Mutating a nanobody against an Aquificaceae thioredoxin domain

A phenylalanine on a loop is the landmark of this site on a thioredoxin domain-containing protein from Aquificaceae. The binder is a nanobody. All structures and outcomes here are computed, and none has been checked by experiment.

Target: MWEGFEELTDKDIYDRAISGDKPAVVIFIKPEDPENERWFSLFSRLQRLYGDKVNFFYMDTSKTTSYQDLGIFVFPTVLYFRDTMELDRHDYFPSEEEVERSIRRLLRL

Starting nanobody: EVQLVESGGGLVQTGDSLRLSCAASGSTSSIKVMAWFRQAPGKQRELVARVNSGGNTKYADFAKVRFTISRDTAKQTVYLQMSSLRPEDTAVYYCAVALGGRAYWGQGTQVTVSS

Computed backbone of the complex, before any changes:
């Protein structure tokens, strides 16, 4: 389902996303959640626009525990990282405009 | 750093109401989400409700009808109003916040509902 997105594990989220070379969008999901399809559809559109400048990841929370320390209480949730800092998050289904605004913050636009 | 102090727990009867409070102190200016969790003996900690910075709420199925989460942003305090309490609501109730990409947890307050 998550074509164009790399799956993160507990072992690699820090190096690849939180402190990665590029800003990162990380979507935390439960694998059987019916919400996943519309979240994927939305973020795929943004990945096609910004994927050369921003890395897009997902994390399967049925297999991982990093979401606990990050204070993620509901799913899906998306976090936006640059230079070890979380600049934004959405723990509800955001509009495309909201997502683009958060991505522009990551890119300092 | 954020410190969380829960209050309002106690022993009540089936059908009673209780209001839990959680005051956040310290570096609270960027709290993104405030939540209540509960943990009954021998069970996993589970979400009761959360309220985000925009005021949007989300509830676990068991809480949707009987519980209301709210926040006072001036006091950085989150509340859980619990009504029509049942013995199965007996648990330690934990306050949690998300801030700076980290979770902070209170020590918990015991709620015991006798039949």
């Amino acid at each position: 389902m998550w074509e164009g997105f790399e799956e993160l594990t507990d072992k690699d989220i820090y190096d690849r996303a939180i402190s990665g070379d590029k800003p990162a969008v990380v979507i935390f999901i439960k694998p059987e959640d019916p919400e996943n399809e519309r979240w994927f559809s939305l973020f795929s559109r943004l990945q096609r626009l910004y994927g050369d400048k921003v890395n897009f990841f997902y994390m399967d929370t049925s297999k991982t525990t990093s979401y606990q320390d990050l204070g993620i209480f509901v799913f899906p949730t998306v976090l936006y990282f640059r230079d070890t800092m979380e600049l934004d998050r959405h723990d509800y289904f955001p509009s495309e405009e909201e997502v683009e605004r958060s991505i522009r913050r990551l890119l300092r636009l | 750093e954020v410190q969380l102090v829960e209050s309002g727990g106690g022993l009540v009867q089936t059908g009673d109401s209780l209001r839990l409070s959680c005051a956040a102190s310290g570096s609270t200016s960027s709290i993104k989400v405030m939540a209540w969790f509960r943990q009954a003996p021998g069970k996993q900690r589970e979400l009761v409700a959360r309220v985000n910075s925009g005021g949007n709420t989300k509830y676990a199925d068991f809480a949707k009808v009987r519980f209301t989460i709210s926040r006072d942003t001036a006091k950085q305090t989150v509340y859980l109003q619990m009504s029509s309490l049942r013995p199965e609501d007996t648990a330690v109730y934990y306050c949690a916040v998300a801030l700076g990409g980290r979770a902070y947890w209170g020590q918990g307050t015991q709620v015991t509902v006798s039949s």

Numbering runs sequentially along each chain, with no antibody scheme applied. That phenylalanine is the target's F73, initially surrounded by the nanobody's V33, A35, F37, A96 and A98. Each candidate is built on and compared with the incumbent, the best design so far. Mutations are always in the nanobody.

Candidate 1 is N56Q, in CDR2, where the asparagine makes no consistent target contact. The sequence containing N56Q is predicted to bind more tightly and becomes the incumbent. Glutamine rests against the target's Y92, probably because its extra methylene lets a similar amide reach the ring.

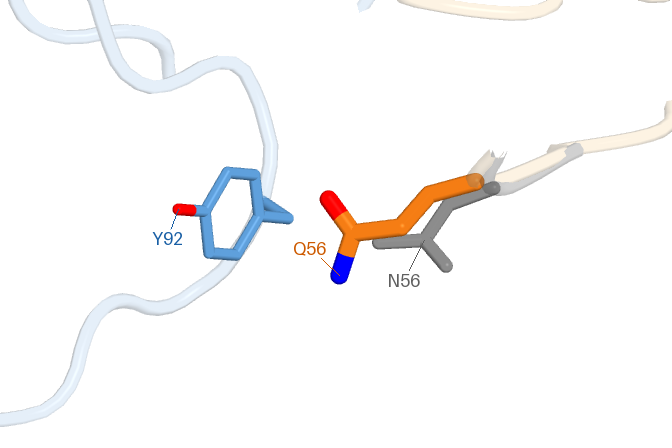
N56Q beside the target's Y92, with the old side chain gray, the new one orange and target residues blue. Throughout, dashed lines are the polar contacts of just the one model drawn; a bond that most other predictions lack is treated as absent in the text.

Candidate 2 is S30G/K32R, in CDR1. S30 has no lasting contact, and K32 only grazes the target's R89. For this binder, the pair is predicted to help binding, and both are kept. G30 still makes no regular contact. R32 lies along the target's E86, D88 and R89, forms salt bridges with the acids, and hydrogen bonds to the backbone of E86 and L87. Arginine's broad, positive head suits this acidic strand, apparently despite the like charge of R89, though this candidate cannot divide the credit between the mutations.

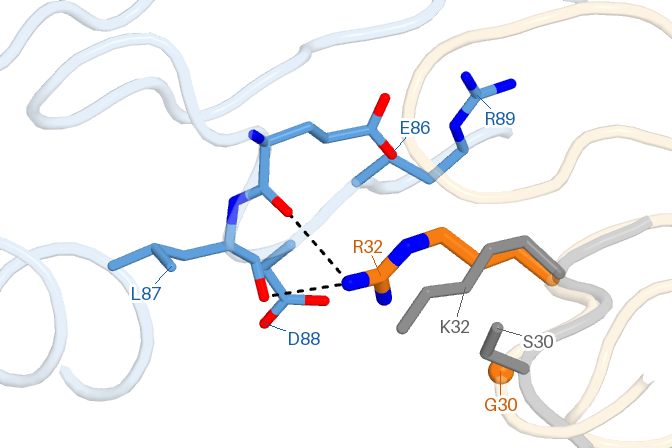
S30G/K32R with the target's E86, L87, D88 and R89.

Candidate 3 is Q56E, changing the glutamine that meets the target's Y92. Applied to the incumbent, it is predicted to disfavor binding and is dropped. Glutamate still touches Y92, so charge is a likelier culprit than shape: an acid may be unwelcome near the target's D91.

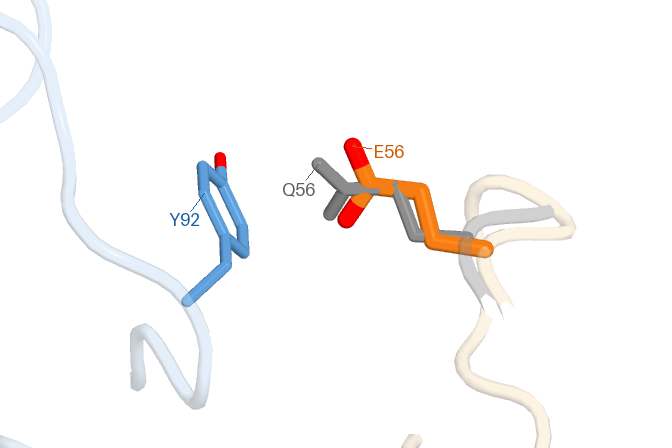
Q56E beside the target's Y92.

Candidate 4 is R50V, in CDR2. R50 lies against the target's D91, making a salt bridge and a hydrogen bond to its backbone. The sequence containing R50V is predicted to bind far more loosely and is rejected. Valine merely brushes the target's F73, and the nanobody shifts. R32 gives up its bonds to E86 and L87 for a salt bridge with D91, while framework residues F37 and Q44 meet the target's Q68 and T65. R50 thus seems to help fix the whole orientation.

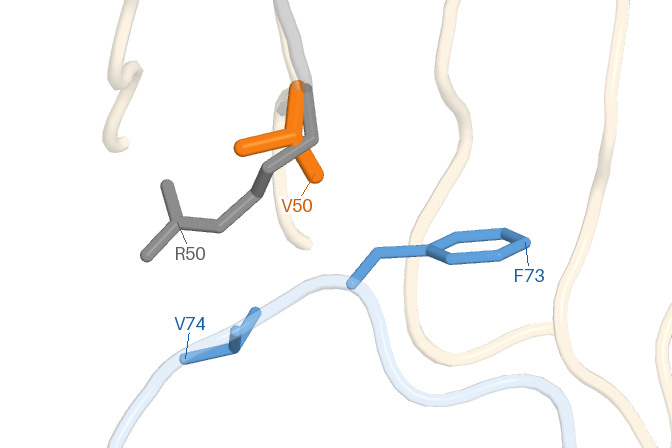
R50V near the target's F73 and V74, with the old binder laid onto the new pose.

Candidate 5 is G101Y, in CDR3, where the glycine backbone hydrogen bonds to the target's E86. For this binder, G101Y is predicted to hinder binding, so glycine stays. Tyrosine touches the target's I18, L70, F81 and E86 and bonds to the backbone of T84. However, the glycine's bond is gone, as is R32's bond to L87. The added surface apparently does not repay the disturbed polar contacts.

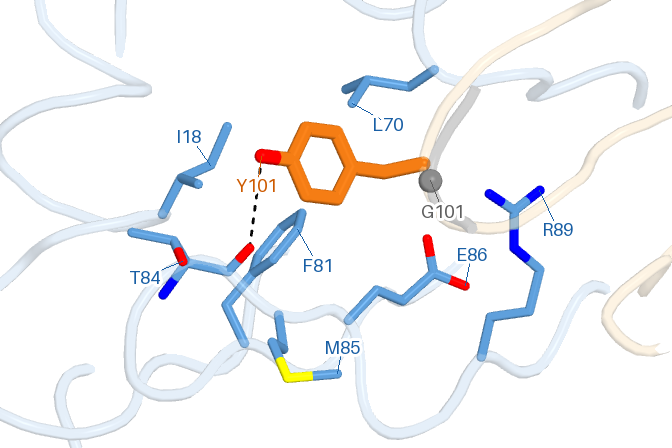
G101Y among the target's I18, L70, F81, T84 and E86.

Candidate 6 is A103P, in CDR3. A103 makes a backbone-to-backbone hydrogen bond with the target's D69. Applied to the incumbent, A103P is predicted to disfavor binding strongly and is discarded. Proline sits against D69 and G71 without that bond, and R32 loses its bond to L87. Proline lacks a backbone NH and restricts the loop's shape, and either could explain the cost.

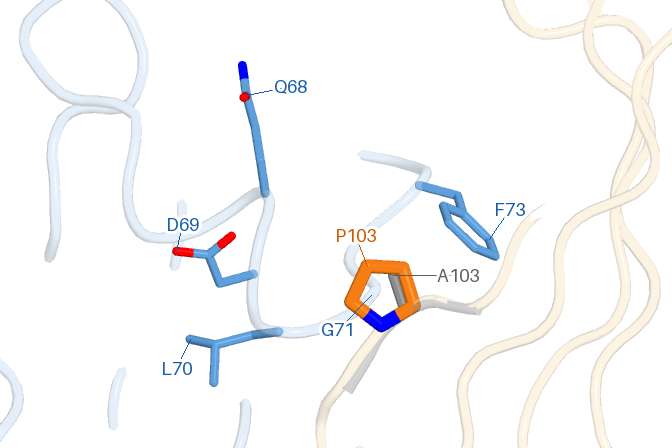
A103P beside the target's D69 and G71.

Candidate 7 is N52F/A98L. N52, in CDR2, hydrogen bonds to the target's D91, and A98, in CDR3, nestles against G71 and F73. The sequence containing both is predicted to bind much more loosely and is set aside. No reliable arrangement of the complex emerges, so the new contacts are unknown. Phenylalanine cannot make asparagine's bond and leucine may crowd F73, but neither can be blamed individually.

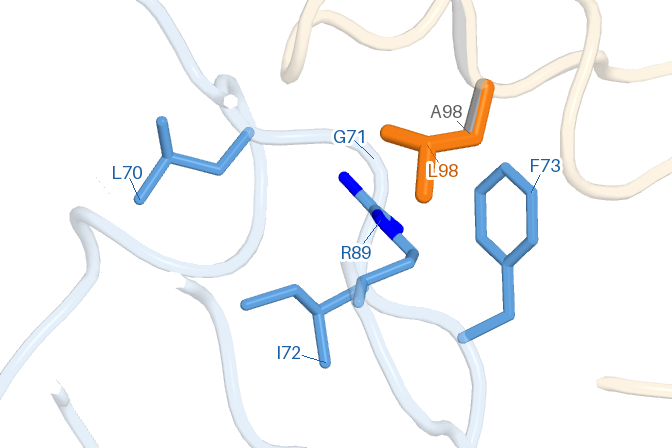
A98L near the target's G71 and F73, with the variant laid onto the earlier design's pose.

Candidate 8 is A35S/R50L. A35, in CDR1, touches the target's F73, and R50 pairs with D91. For this binder, the combination is predicted to hinder binding severely and is not kept. The nanobody's placement becomes uncertain. Given R50V, losing the arginine could be enough, although a polar serine against F73 may also contribute.

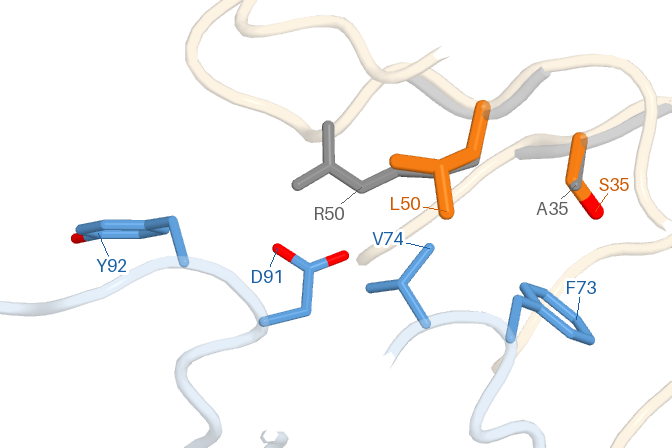
A35S/R50L near the target's F73 and D91, with the variant laid onto the earlier design's pose.

Candidate 9 is R50K/R102Q, changing the partner of the target's D91 and a CDR3 arginine that skims D69, L70 and G71. Applied to the incumbent, the pair is predicted to disfavor binding heavily and is rejected. There is no trustworthy docking to inspect. Lysine keeps the charge but may not engage the acid and its backbone together as arginine does. Alternatively, R102 may matter more than its light contacts suggest.

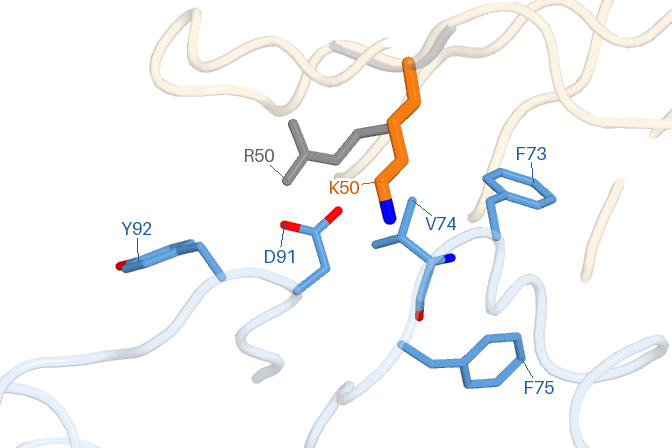
R50K near the target's F73, D91 and Y92, with the variant laid onto the earlier design's pose.

Candidate 10 is A35P/Q56K, at residues touching the target's F73 and Y92, respectively. The sequence containing them is predicted to bind far more loosely, and the incumbent stands. The modelled complex is too uncertain to read. Proline could distort the strand supporting F73, so this says little about lysine at 56.

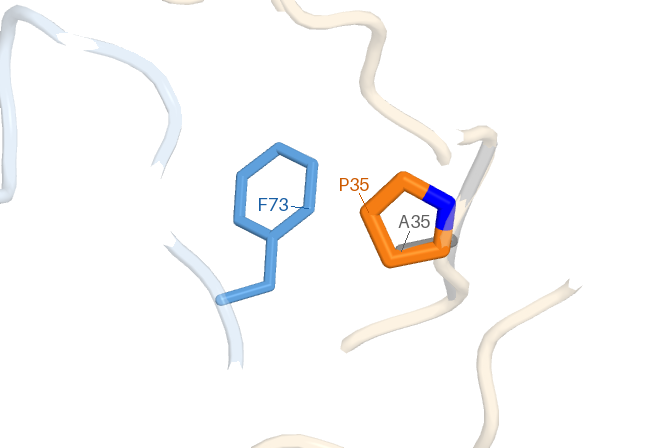
A35P near the target's F73, with the variant laid onto the earlier design's pose.

Candidate 11 is R32H, replacing the arginine bonded to the target's E86, L87 and D88. For this binder, R32H is predicted to hinder binding, so arginine remains. Histidine hydrogen bonds to E86 and touches R89, but the salt bridges and backbone bonds disappear, presumably because it is shorter and mostly uncharged. With G30 held constant, this supports a contribution from R32 itself.

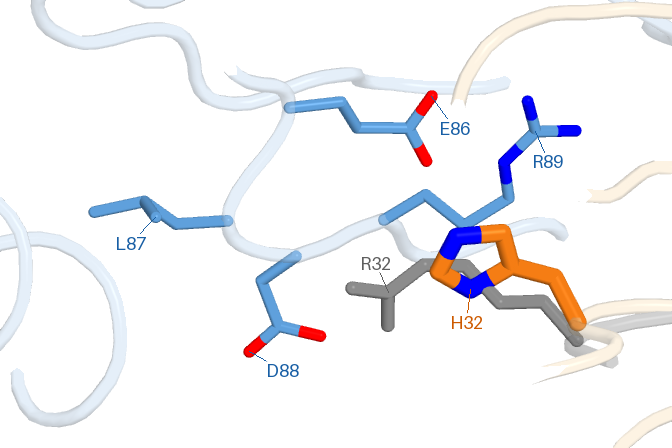
R32H with the target's E86, L87, D88 and R89.

Candidate 12 is L99A, in CDR3, where leucine has no persistent target contact. Applied to the incumbent, it is predicted to favor binding and is carried forward. Alanine makes no such contact either, so the contacts do not explain the gain. A smaller side chain might let the loop settle more easily.

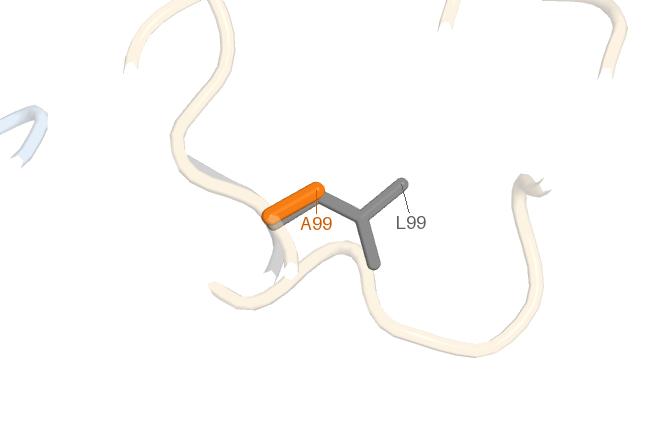
L99A, with no target residue close enough to be drawn.

Candidate 13 is G101V. In the current incumbent, G101 only lightly touches the target's D69, L70 and E86. The sequence containing G101V is predicted to bind more loosely and is dropped. Valine and R32 both press against E86, but R32 loses its bond to L87 and its salt bridge with D88. As with tyrosine, a side chain here seems to interfere with the arginine.

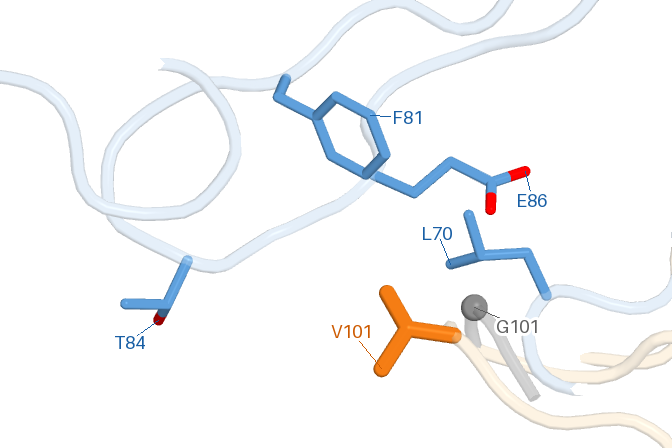
G101V near the target's L70, F81, T84 and E86.

Candidate 14 is Q56Y, again at the glutamine against the target's Y92. For this binder, Q56Y is predicted to hinder binding greatly and is discarded. The new ring finds no stable contact, so no aromatic stacking replaces the glutamine's interaction. It may be too bulky or rigid to fit, though that lost contact hardly explains so large a drop.

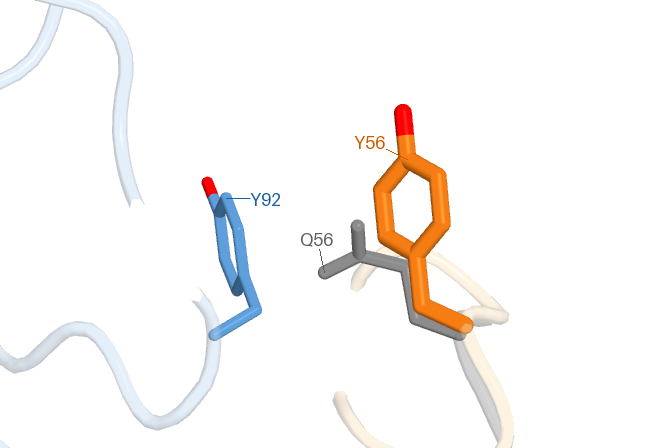
Q56Y and the target's Y92.

Candidate 15 is R32H, now alongside A99, with R32 still bonded to the target's E86, L87 and D88. Applied to this incumbent, it is predicted to disfavor binding and is rejected again. Histidine retains only the contact with R89, and R50 no longer lies as snugly against D91. Reach and charge again look like the missing ingredients.

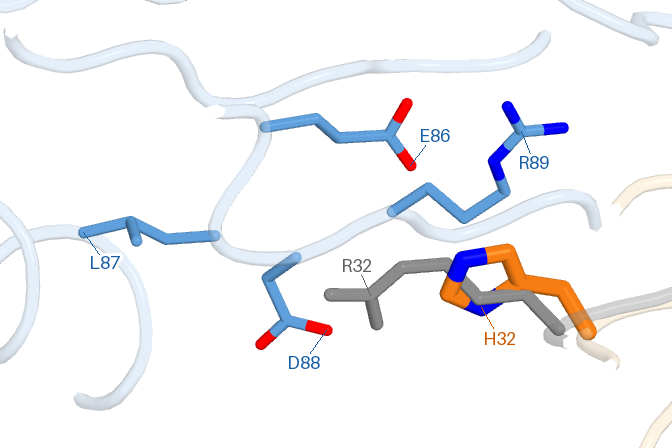
R32H near the target's E86, L87, D88 and R89.

Candidate 16 is Q56N/G101F, changing the glutamine on the target's Y92 and the glycine that grazes D69, L70 and E86. The sequence containing both is predicted to bind much more loosely and is not adopted. No dependable binding geometry is found. Asparagine undoes an earlier gain and phenylalanine adds bulk where tyrosine and valine fared poorly, so both may contribute.

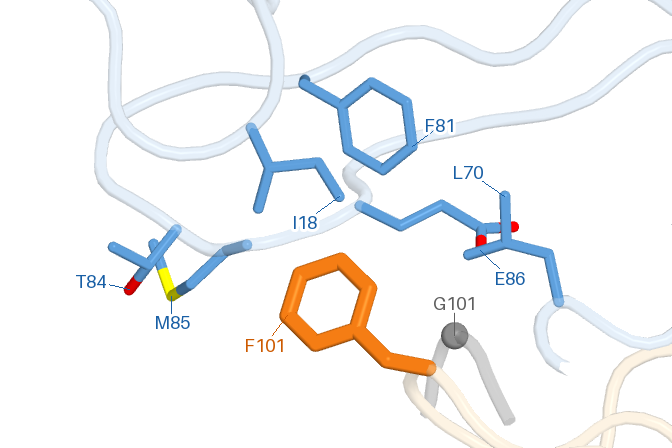
G101F near the target's I18, L70, F81 and E86, with the remaining neighbors T84 and M85.

The best design overall is candidate 12, carrying S30G/K32R/N56Q/L99A. It is predicted to bind far better than the starting nanobody, with a confidently modelled interface.

Final nanobody: EVQLVESGGGLVQTGDSLRLSCAASGSTSGIRVMAWFRQAPGKQRELVARVNSGGQTKYADFAKVRFTISRDTAKQTVYLQMSSLRPEDTAVYYCAVAAGGRAYWGQGTQVTVSS

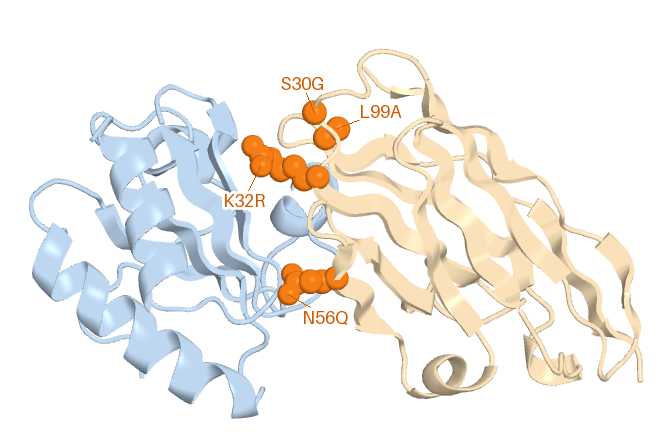
The final complex, with the target pale blue, the nanobody pale orange and side chains that differ from the start as orange spheres.

For this target, the predictions favor a nonpolar cradle for F73 with arginines on the nearby acids. The nanobody's V33, A35, F37, A96 and A98 form the cradle, with K58 against the target's V74, although none was tested alone. Arginine is preferred at 50, where it joins N52 in holding the target's D91, and at 32, where it spans E86, L87 and D88. Position 56 does best with glutamine, long and neutral, against the target's Y92.

In CDR3, the predictions favor alanine over leucine at 99, glycine at 101, and a residue at 103 that preserves the backbone bond to the target's D69. They argue against shortening either key arginine, an acid or aromatic ring at 56, bulk at 101 and proline at 103, even when the new side chain touches more of the target.